# Changing a minibinder against a WGR domain-containing protein from Sebaldella

Target sequence, possibly a single domain of the protein: MSKEETKLYLDDEETGLSRETSHPNFTEHFSEEFYYDCVDDESPFGNDNGADTLYELEDLFKSGDYEGKILGLPKKIVSVVWDFHYLEPDNFSKKKLADLIEEDEFSLIATDQVIIAVALGEIKITGKIEPKLKELALKAMKRQKIVFELLGYEGSGTYDKIMSDLESFENK

Starting binder sequence: QFYKDNLSIRFSKEEIEEMLENPDAFDEFLKKRRPDFFEAVKYLKKIKDDPELAELLSPAEVRILRRYFRYKLYLKKKQQ

The predicted pose of the binder on its target:
Amino acid sequence: MSKEETKLYLDDEETGLSRETSHPNFTEHFSEEFYYDCVDDESPFGNDNGADTLYELEDLFKSGDYEGKILGLPKKIVSVVWDFHYLEPDNFSKKKLADLIEEDEFSLIATDQVIIAVALGEIKITGKIEPKLKELALKAMKRQKIVFELLGYEGSGTYDKIMSDLESFENK
Amino acid sequence: QFYKDNLSIRFSKEEIEEMLENPDAFDEFLKKRRPDFFEAVKYLKKIKDDPELAELLSPAEVRILRRYFRYKLYLKKKQQ
């Protein structure tokens, strides 16, 4: 069995976010149009935090020094680069999440959006995902849904579709 | 900090549709609908054009510029 280097699929300045600059494993599985909409606030790469996160992730891959650094990247982006509070997605109680919203709504929302964008971004760029990052992202998606419900956002089905798509994605 | 508090701009689906109706007027749209963001972009674009000062942009300032140019690219692509 050949040990070929993974071809990296990176957006460029002229094209931006597109199917053509995404790994085929991503485009075949994450087929909804919103994945490729860079301004759709409900989409992983179209909300402001997600779009900014994809830039950071792509910069890491362009550096060539990404080995072993992707799982820790969400915390680095939130805490070090953006100076927010990284809030591990480890509690799904509506009461606790309502408290967190009152304490630091921006960090809570940003943490989930960053985690989701790093996870889907790894698949978009490499065609694969670290199992621990997939697990973390599913937790972030679960928390995001509850947080947005508490904030009064109407469900559009988009967030459920994203979660279902990640749940069913398997590395080849 | 000021940019951290003013980075979180959200455009509704209706606002995106309005942008698409007149993509060439994006700066006027921002000036009307998001004046604080527009003023930040106006200032930062001048700094971006100076190579020495551009290296000093904070992460938050870089994010503002990236968001502005992302929307401009989106609108340009939809005109085609």

All structures and outcomes here are computed predictions, and real binding may differ.

## p.Leu7Phe and p.Arg67Lys

The first mutant carries binder changes p.Leu7Phe and p.Arg67Lys, and in the model it appears to bind better than the starting design. Position 7, in helix 1, loses a faint contact with target Asp48. In helix 6, Lys67 keeps arginine's salt bridge to target Asp48 but not to Asp52. The binder shifts, and these losses do not explain the gain. This mutant becomes the current lead.

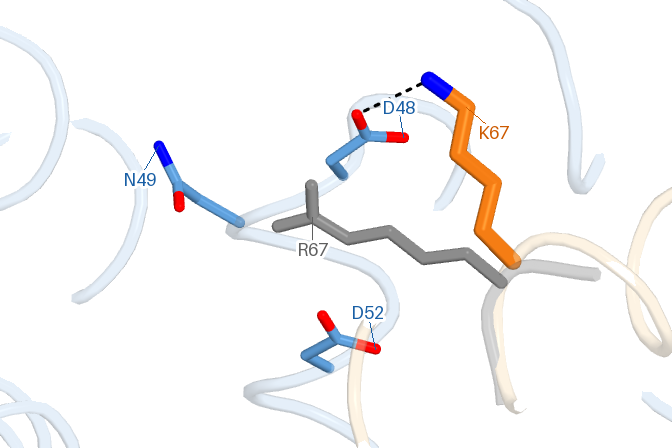
The p.Arg67Lys change near target Asp48, Asn49 and Asp52, with the old side chain gray, the new one orange and target residues blue. Dashes in these pictures mark polar contacts in a single prediction; some don't hold up in repeat predictions, and the text doesn't count them.

## p.Arg63Tyr and p.Lys77Ser

It would seem that p.Arg63Tyr with p.Lys77Ser leaves predicted affinity lower than the current lead's. Both lie in helix 6. Tyr63 still hydrogen-bonds to target Asn49 and touches Trp82, but cannot form a salt bridge with Asp52. Ser77 loses lysine's hydrogen bonds to the target backbone at Thr15 and Leu17. Either loss could matter, and neither change is kept.

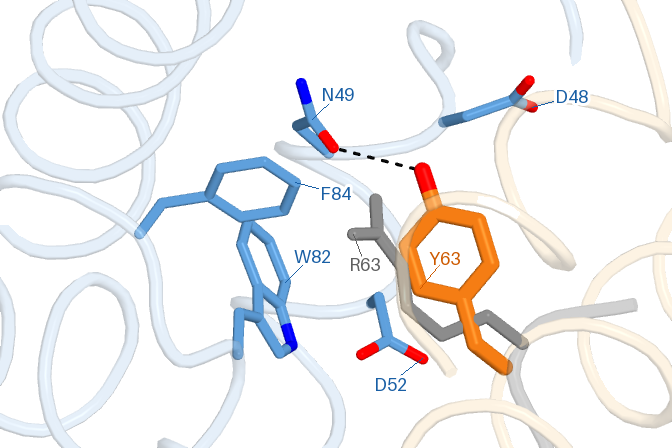
The p.Arg63Tyr change beside target Asn49, Asp52 and Trp82.

## p.Phe2His and p.Arg70Glu

Together, p.Phe2His and p.Arg70Glu may render the binder far less potent in prediction, with no reliable placement on the target. In the current lead, Phe2 of helix 1 rests against target Tyr153. Arg70 of helix 6 touches target Cys38 and Ala51, hydrogen-bonds to the Cys38 backbone and pairs with Asp48, which would probably repel glutamate. The current lead stands.

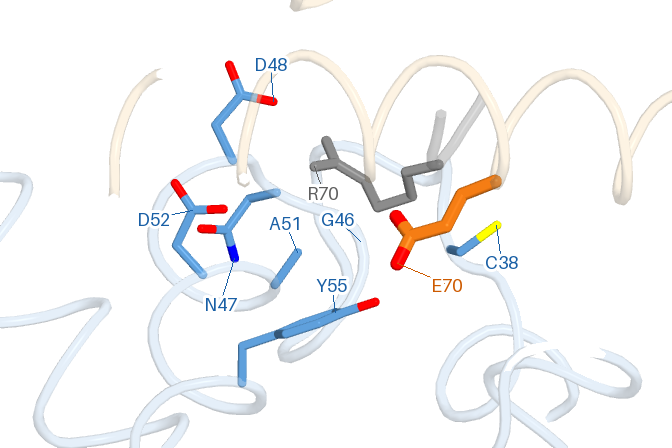
The p.Arg70Glu change among target Cys38, Asp48 and Ala51.

## p.Arg70Lys and p.Lys77Met

Modeled here are p.Arg70Lys and p.Lys77Met, which appear to leave binding about the same. Lys70 preserves the salt bridge to target Asp48 and hydrogen-bonds to the backbone of Cys38 and Gly46. Met77 trades its hydrogen bonds for packing against target Thr15. After a shift, binder Phe7 reaches target Asp48 and Phe106, and binder Leu73 reaches Thr15, perhaps compensating. The current lead is retained.

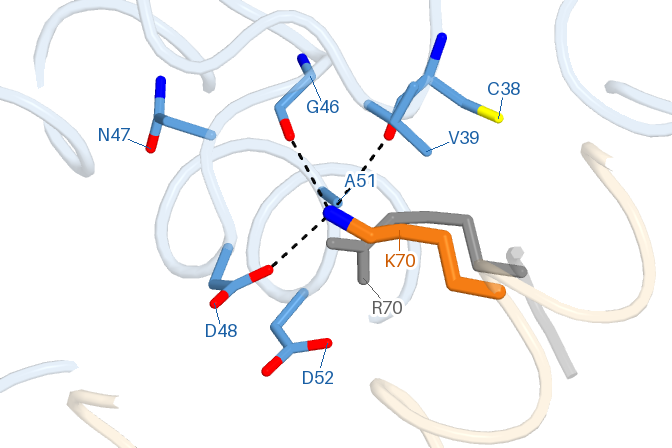
The p.Arg70Lys change beside target Cys38, Gly46 and Asp48.

## p.Tyr71Phe and p.Tyr74Asp

The pair p.Tyr71Phe and p.Tyr74Asp would seem to lower predicted affinity. Both helix 6 positions stay against target Val39, and position 74 also keeps Cys38. However, Asp74 brings a negative charge close to target Asp37. Repulsion is a plausible cause, although the missing hydroxyl at 71 is not tested alone. Both changes are dropped.

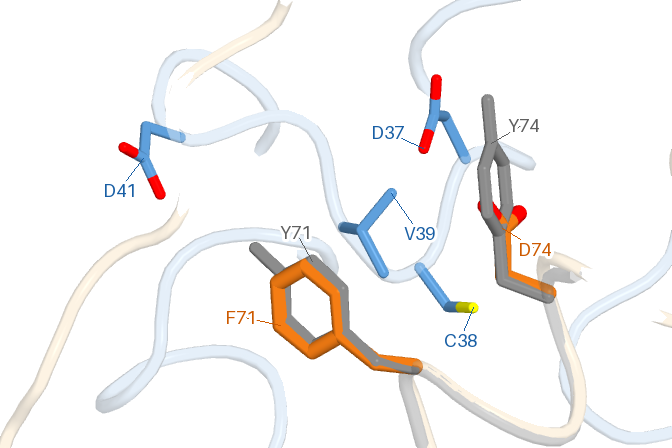
The p.Tyr71Phe and p.Tyr74Asp changes facing target Asp37, Cys38 and Val39.

## p.Arg66Lys and p.Lys67Arg

Combining p.Arg66Lys with p.Lys67Arg may make the binder less potent, as modeled. Lys66, in helix 6, still lies against target Tyr55 but loses the salt bridge to Glu56, while Arg67 regains the one to target Asp52. Conserving charge does not guarantee the same pairing, since lysine has less reach than arginine. The current lead stays.

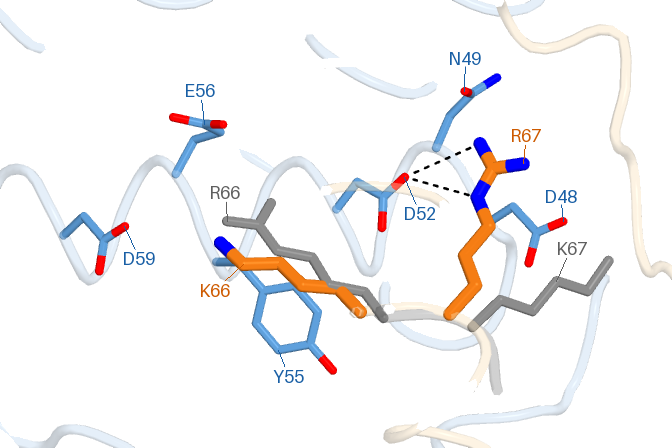
The p.Arg66Lys and p.Lys67Arg changes near target Asp48, Asp52, Tyr55 and Glu56.

## p.Arg66Asp and p.Arg70Phe

With p.Arg66Asp and p.Arg70Phe modeled, binding appears severely impaired, and the binder's position is uncertain. Aspartate would face target Glu56 with a like charge, and phenylalanine can supply neither Arg70's salt bridge nor its hydrogen bonding. Losing positive charge against this acidic surface probably explains why the mutant is discarded.

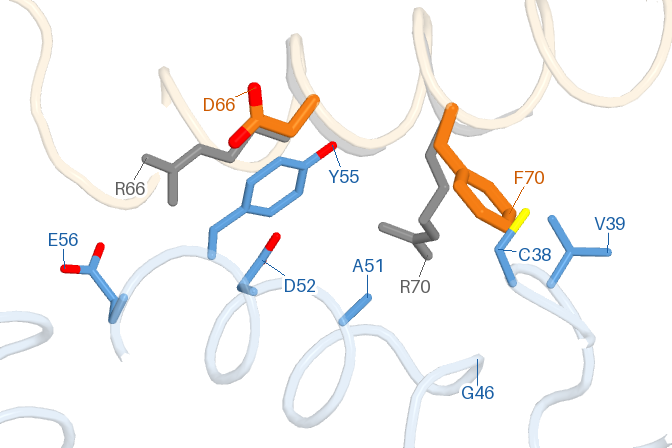
The p.Arg66Asp and p.Arg70Phe changes laid onto the current lead's pose, near target Cys38, Tyr55 and Glu56.

## p.Lys4Leu and p.Arg63Leu

Predicted affinity seems lower with p.Lys4Leu and p.Arg63Leu. Position 4 in helix 1, previously without a stable partner, now meets target Phe84 and Phe106. Leu63 touches only target Asp52, giving up the salt bridge, Asn49 and Trp82, and binder Pro59 leaves target Val81. The new hydrophobic packing apparently cannot offset these losses, and the mutant is set aside.

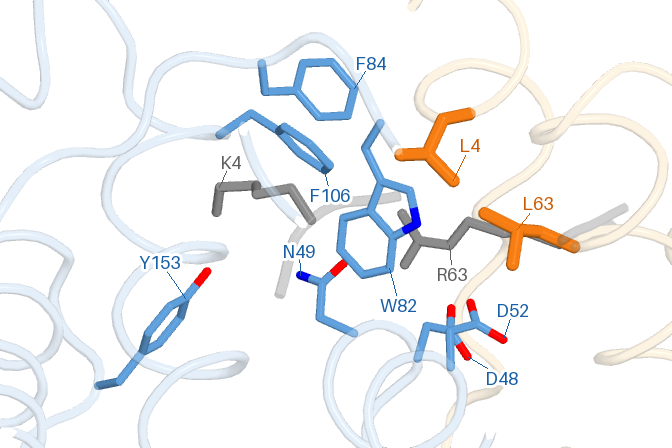
The p.Lys4Leu and p.Arg63Leu changes with target Asp52, Trp82, Phe84 and Phe106.

## p.Phe2Asp and p.Arg70Glu

The changes p.Phe2Asp and p.Arg70Glu may leave the binder much less potent in prediction, without a dependable binding mode. Glutamate at 70 has now fared badly beside different changes, consistent with repulsion by target Asp48. Both mutants also remove the Phe2 ring from target Tyr153, however, so the causes remain entangled. The current lead holds.

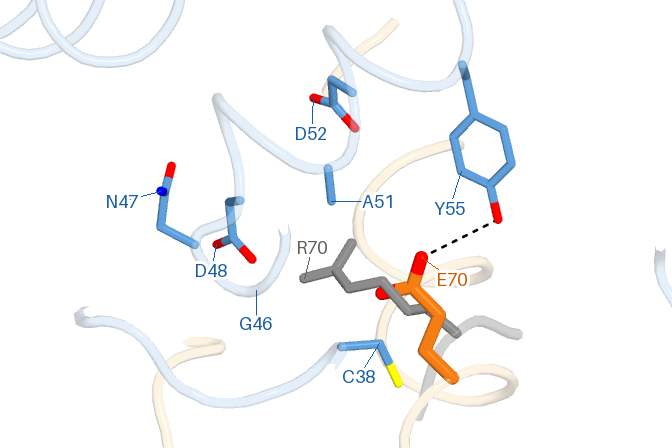
The p.Arg70Glu change near target Gly46, Asp48 and Asp52.

## p.Asn6Ser and p.Arg63Ser

In the model, p.Asn6Ser and p.Arg63Ser appear to leave binding essentially unaffected. Position 6, in helix 1, loses a marginal contact with target Phe106. Ser63 replaces arginine's network with a hydrogen bond to target Asp52. The binder shifts, bringing its Tyr3 against target Trp82 and Phe84, which may make up the difference. Arg63 thus seems replaceable in some settings, but the current lead remains.

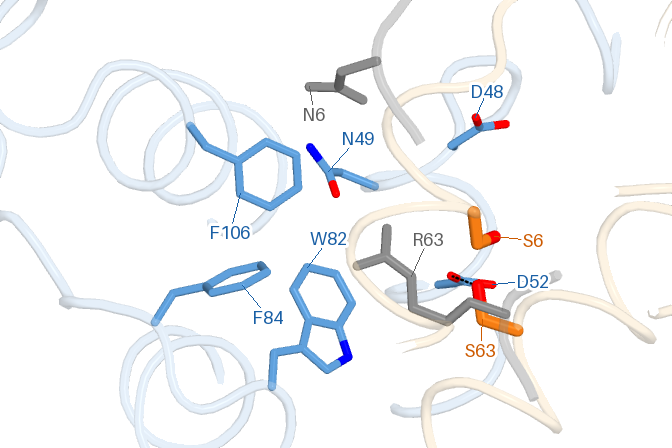
The p.Asn6Ser and p.Arg63Ser changes with target Asp52, Trp82, Phe84 and Phe106.

## p.Arg63Lys and p.Tyr71Arg

It would seem that p.Arg63Lys with p.Tyr71Arg leaves predicted affinity far lower, and no trustworthy complex emerges. Lysine keeps the charge that faced target Asp52, whereas arginine puts a charge where a ring covered nonpolar target Val39. The latter looks the harsher change, but neither is isolated, and neither is kept.

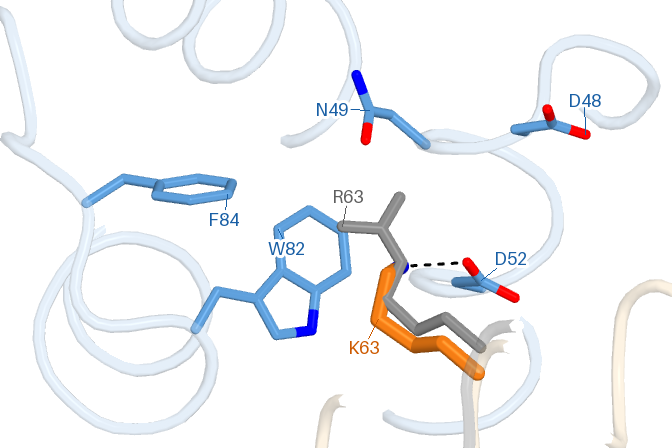
The p.Arg63Lys change beside target Asn49, Asp52 and Trp82.

## p.Pro59Gln and p.Arg63Leu

Pairing p.Pro59Gln with p.Arg63Leu may render the binder far less potent, by prediction. Gln59, in helix 6, hydrogen-bonds to target Glu56 instead of resting on Val81, and Leu63 again touches only target Asp52. Binder Tyr3 and Lys4 reach target Phe84 and Phe106, respectively, yet this seems poor compensation for leaving Val81 and Trp82. The mutant is dropped.

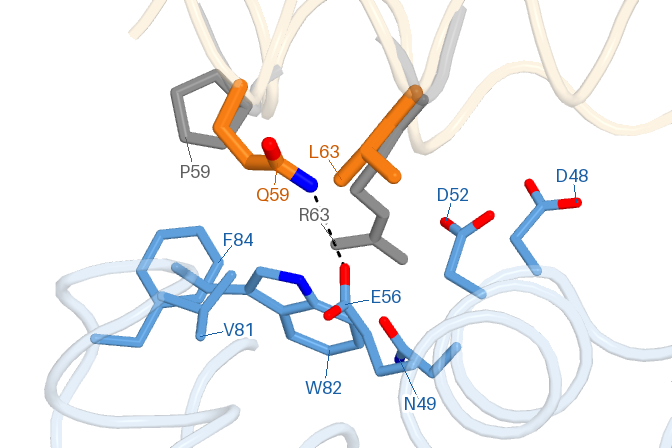
The p.Pro59Gln and p.Arg63Leu changes near target Asp52, Glu56, Val81 and Trp82.

## p.Phe2Glu and p.Arg70Tyr

This model contains p.Phe2Glu and p.Arg70Tyr, which appear to impair binding greatly and leave the placement unresolved. Position 2 loses the ring that met target Tyr153. Tyrosine at 70 can donate a hydrogen bond but has no positive charge for target Asp48. The current lead is unchanged.

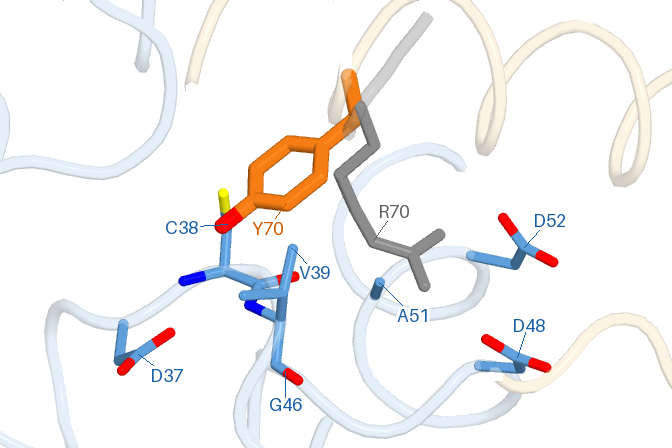
The p.Arg70Tyr change laid onto the current lead's pose, near target Cys38, Gly46 and Asp48.

## p.Asn6Ser and p.Arg70Tyr

Predicted affinity would seem much lower with p.Asn6Ser and p.Arg70Tyr, again without a credible placement. Here Phe2 is intact, and Ser6 has already appeared in a tolerated mutant. That points to Tyr70, probably through losing the charge that pairs with target Asp48. Neither change is carried forward.

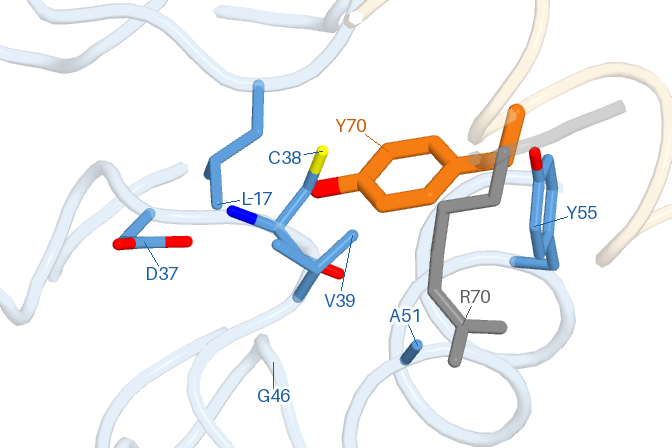
The p.Arg70Tyr change laid onto the current lead's pose, near target Cys38, Gly46 and Ala51.

## p.Arg10Lys and p.Tyr74Val

The changes p.Arg10Lys and p.Tyr74Val may reduce the binder's modeled potency. Lys10, in a loop, keeps the salt bridge to target Asp41 but loses arginine's packing there. Val74 touches target Val39 but no longer Cys38. Both smaller side chains cover less of the target, a likely cost, and the current lead stays.

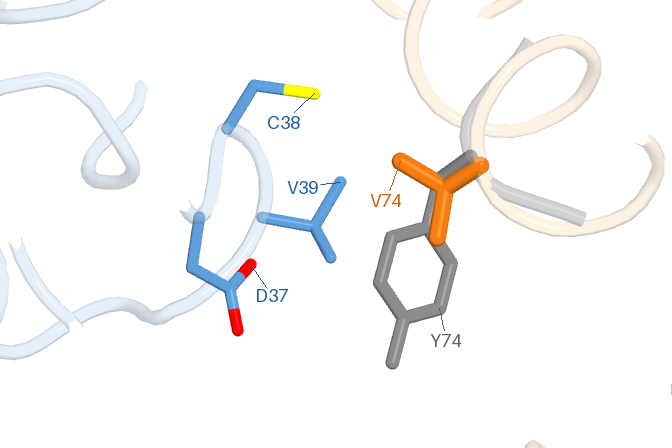
The p.Tyr74Val change facing target Asp37, Cys38 and Val39.

## p.Lys4Leu and p.Tyr74Thr

Modeled together, p.Lys4Leu and p.Tyr74Thr appear to weaken binding. This time Leu4, like the lysine, finds no lasting partner. Thr74 keeps target Val39 but loses Cys38, and binder Pro59 leaves target Val81. Every replacement of Tyr74 has accompanied a decline, suggesting that a large, uncharged ring suits this loop. The mutant is not kept.

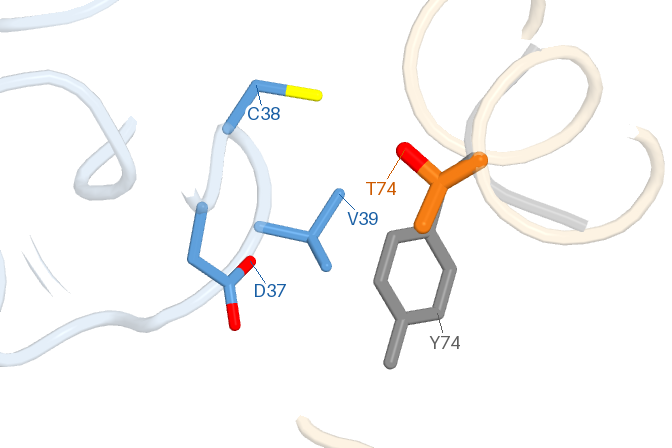
The p.Tyr74Thr change facing target Asp37, Cys38 and Val39.

## p.Arg63Tyr and p.Lys67Asp

It would seem that p.Arg63Tyr with p.Lys67Asp leaves predicted affinity far lower. Tyr63 hydrogen-bonds to target Glu56 and Trp82, while Asp67 replaces a salt bridge with like charge near target Asp48 and Asp52. Binder Arg66 switches from target Glu56 to Asp59. The earlier Tyr63 mutant suffered less, so repulsion at 67 probably adds to the damage. The current lead stands.

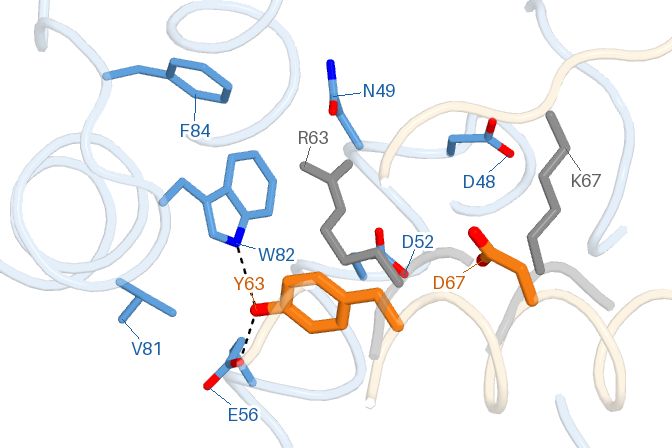
The p.Arg63Tyr and p.Lys67Asp changes among target Asp48, Asp52, Glu56 and Trp82.

## p.Pro59Ser and p.Lys76Arg

Together, p.Pro59Ser and p.Lys76Arg may render the binder more potent in prediction. Where proline only rested against target Val81, Ser59 hydrogen-bonds to that residue's backbone and touches Trp82, with a shift in pose. Position 76, in helix 6, has no stable target contact before or after. Serine's small hydroxyl-bearing side chain is the likelier contributor, though it is not tested alone. This mutant becomes the current lead.

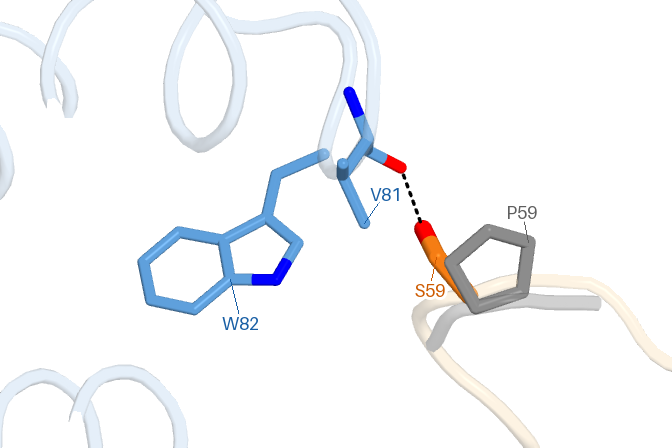
The p.Pro59Ser change beside target Val81 and Trp82.

## What this target wants from a binder

The best design carries p.Leu7Phe, p.Pro59Ser, p.Arg67Lys and p.Lys76Arg. It has a confidently modeled interface and is predicted to bind better than the start.

Final sequence: QFYKDNFSIRFSKEEIEEMLENPDAFDEFLKKRRPDFFEAVKYLKKIKDDPELAELLSSAEVRILRKYFRYKLYLRKKQQ

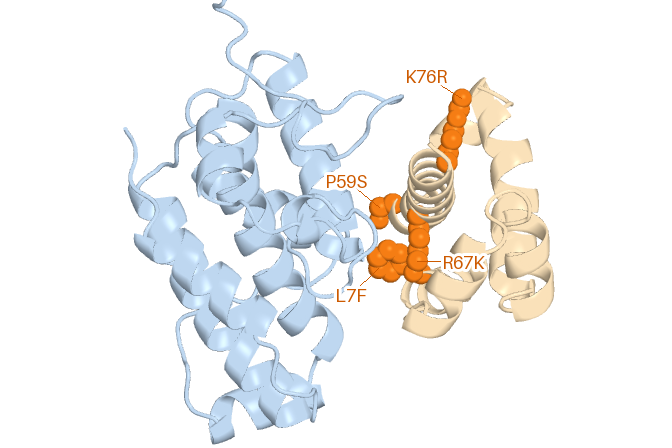
The final complex, with the target pale blue, the binder pale orange and side chains that differ from the start as orange spheres.

The predictions favor a binder whose helix 6 presents positive charges to the target's acidic surface. Position 70 looks most demanding, taking arginine or lysine to engage target Asp48 and the backbone of Cys38 and Gly46. Lys67 also pairs with target Asp48, and Arg66 spans target Tyr55 and Glu56. Arg63 links target Asn49, Asp52 and Trp82, although serine is tolerated in a mutant that gains packing elsewhere.

Around these charges, the predictions favor a serine at binder position 59 for target Val81 and Trp82, and aromatic rings at 71 and 74 over the target's Cys38–Val39 loop. Lys77 reaches the target backbone at Thr15 and Leu17, with methionine tolerated in one pairing.

They disfavor acidic residues at binder positions 66, 67, 70 and 74, rings at 70, leucine or tyrosine at 63, small side chains at 74, and possibly charge at 71. Because every mutant combines changes, each preference remains an inference.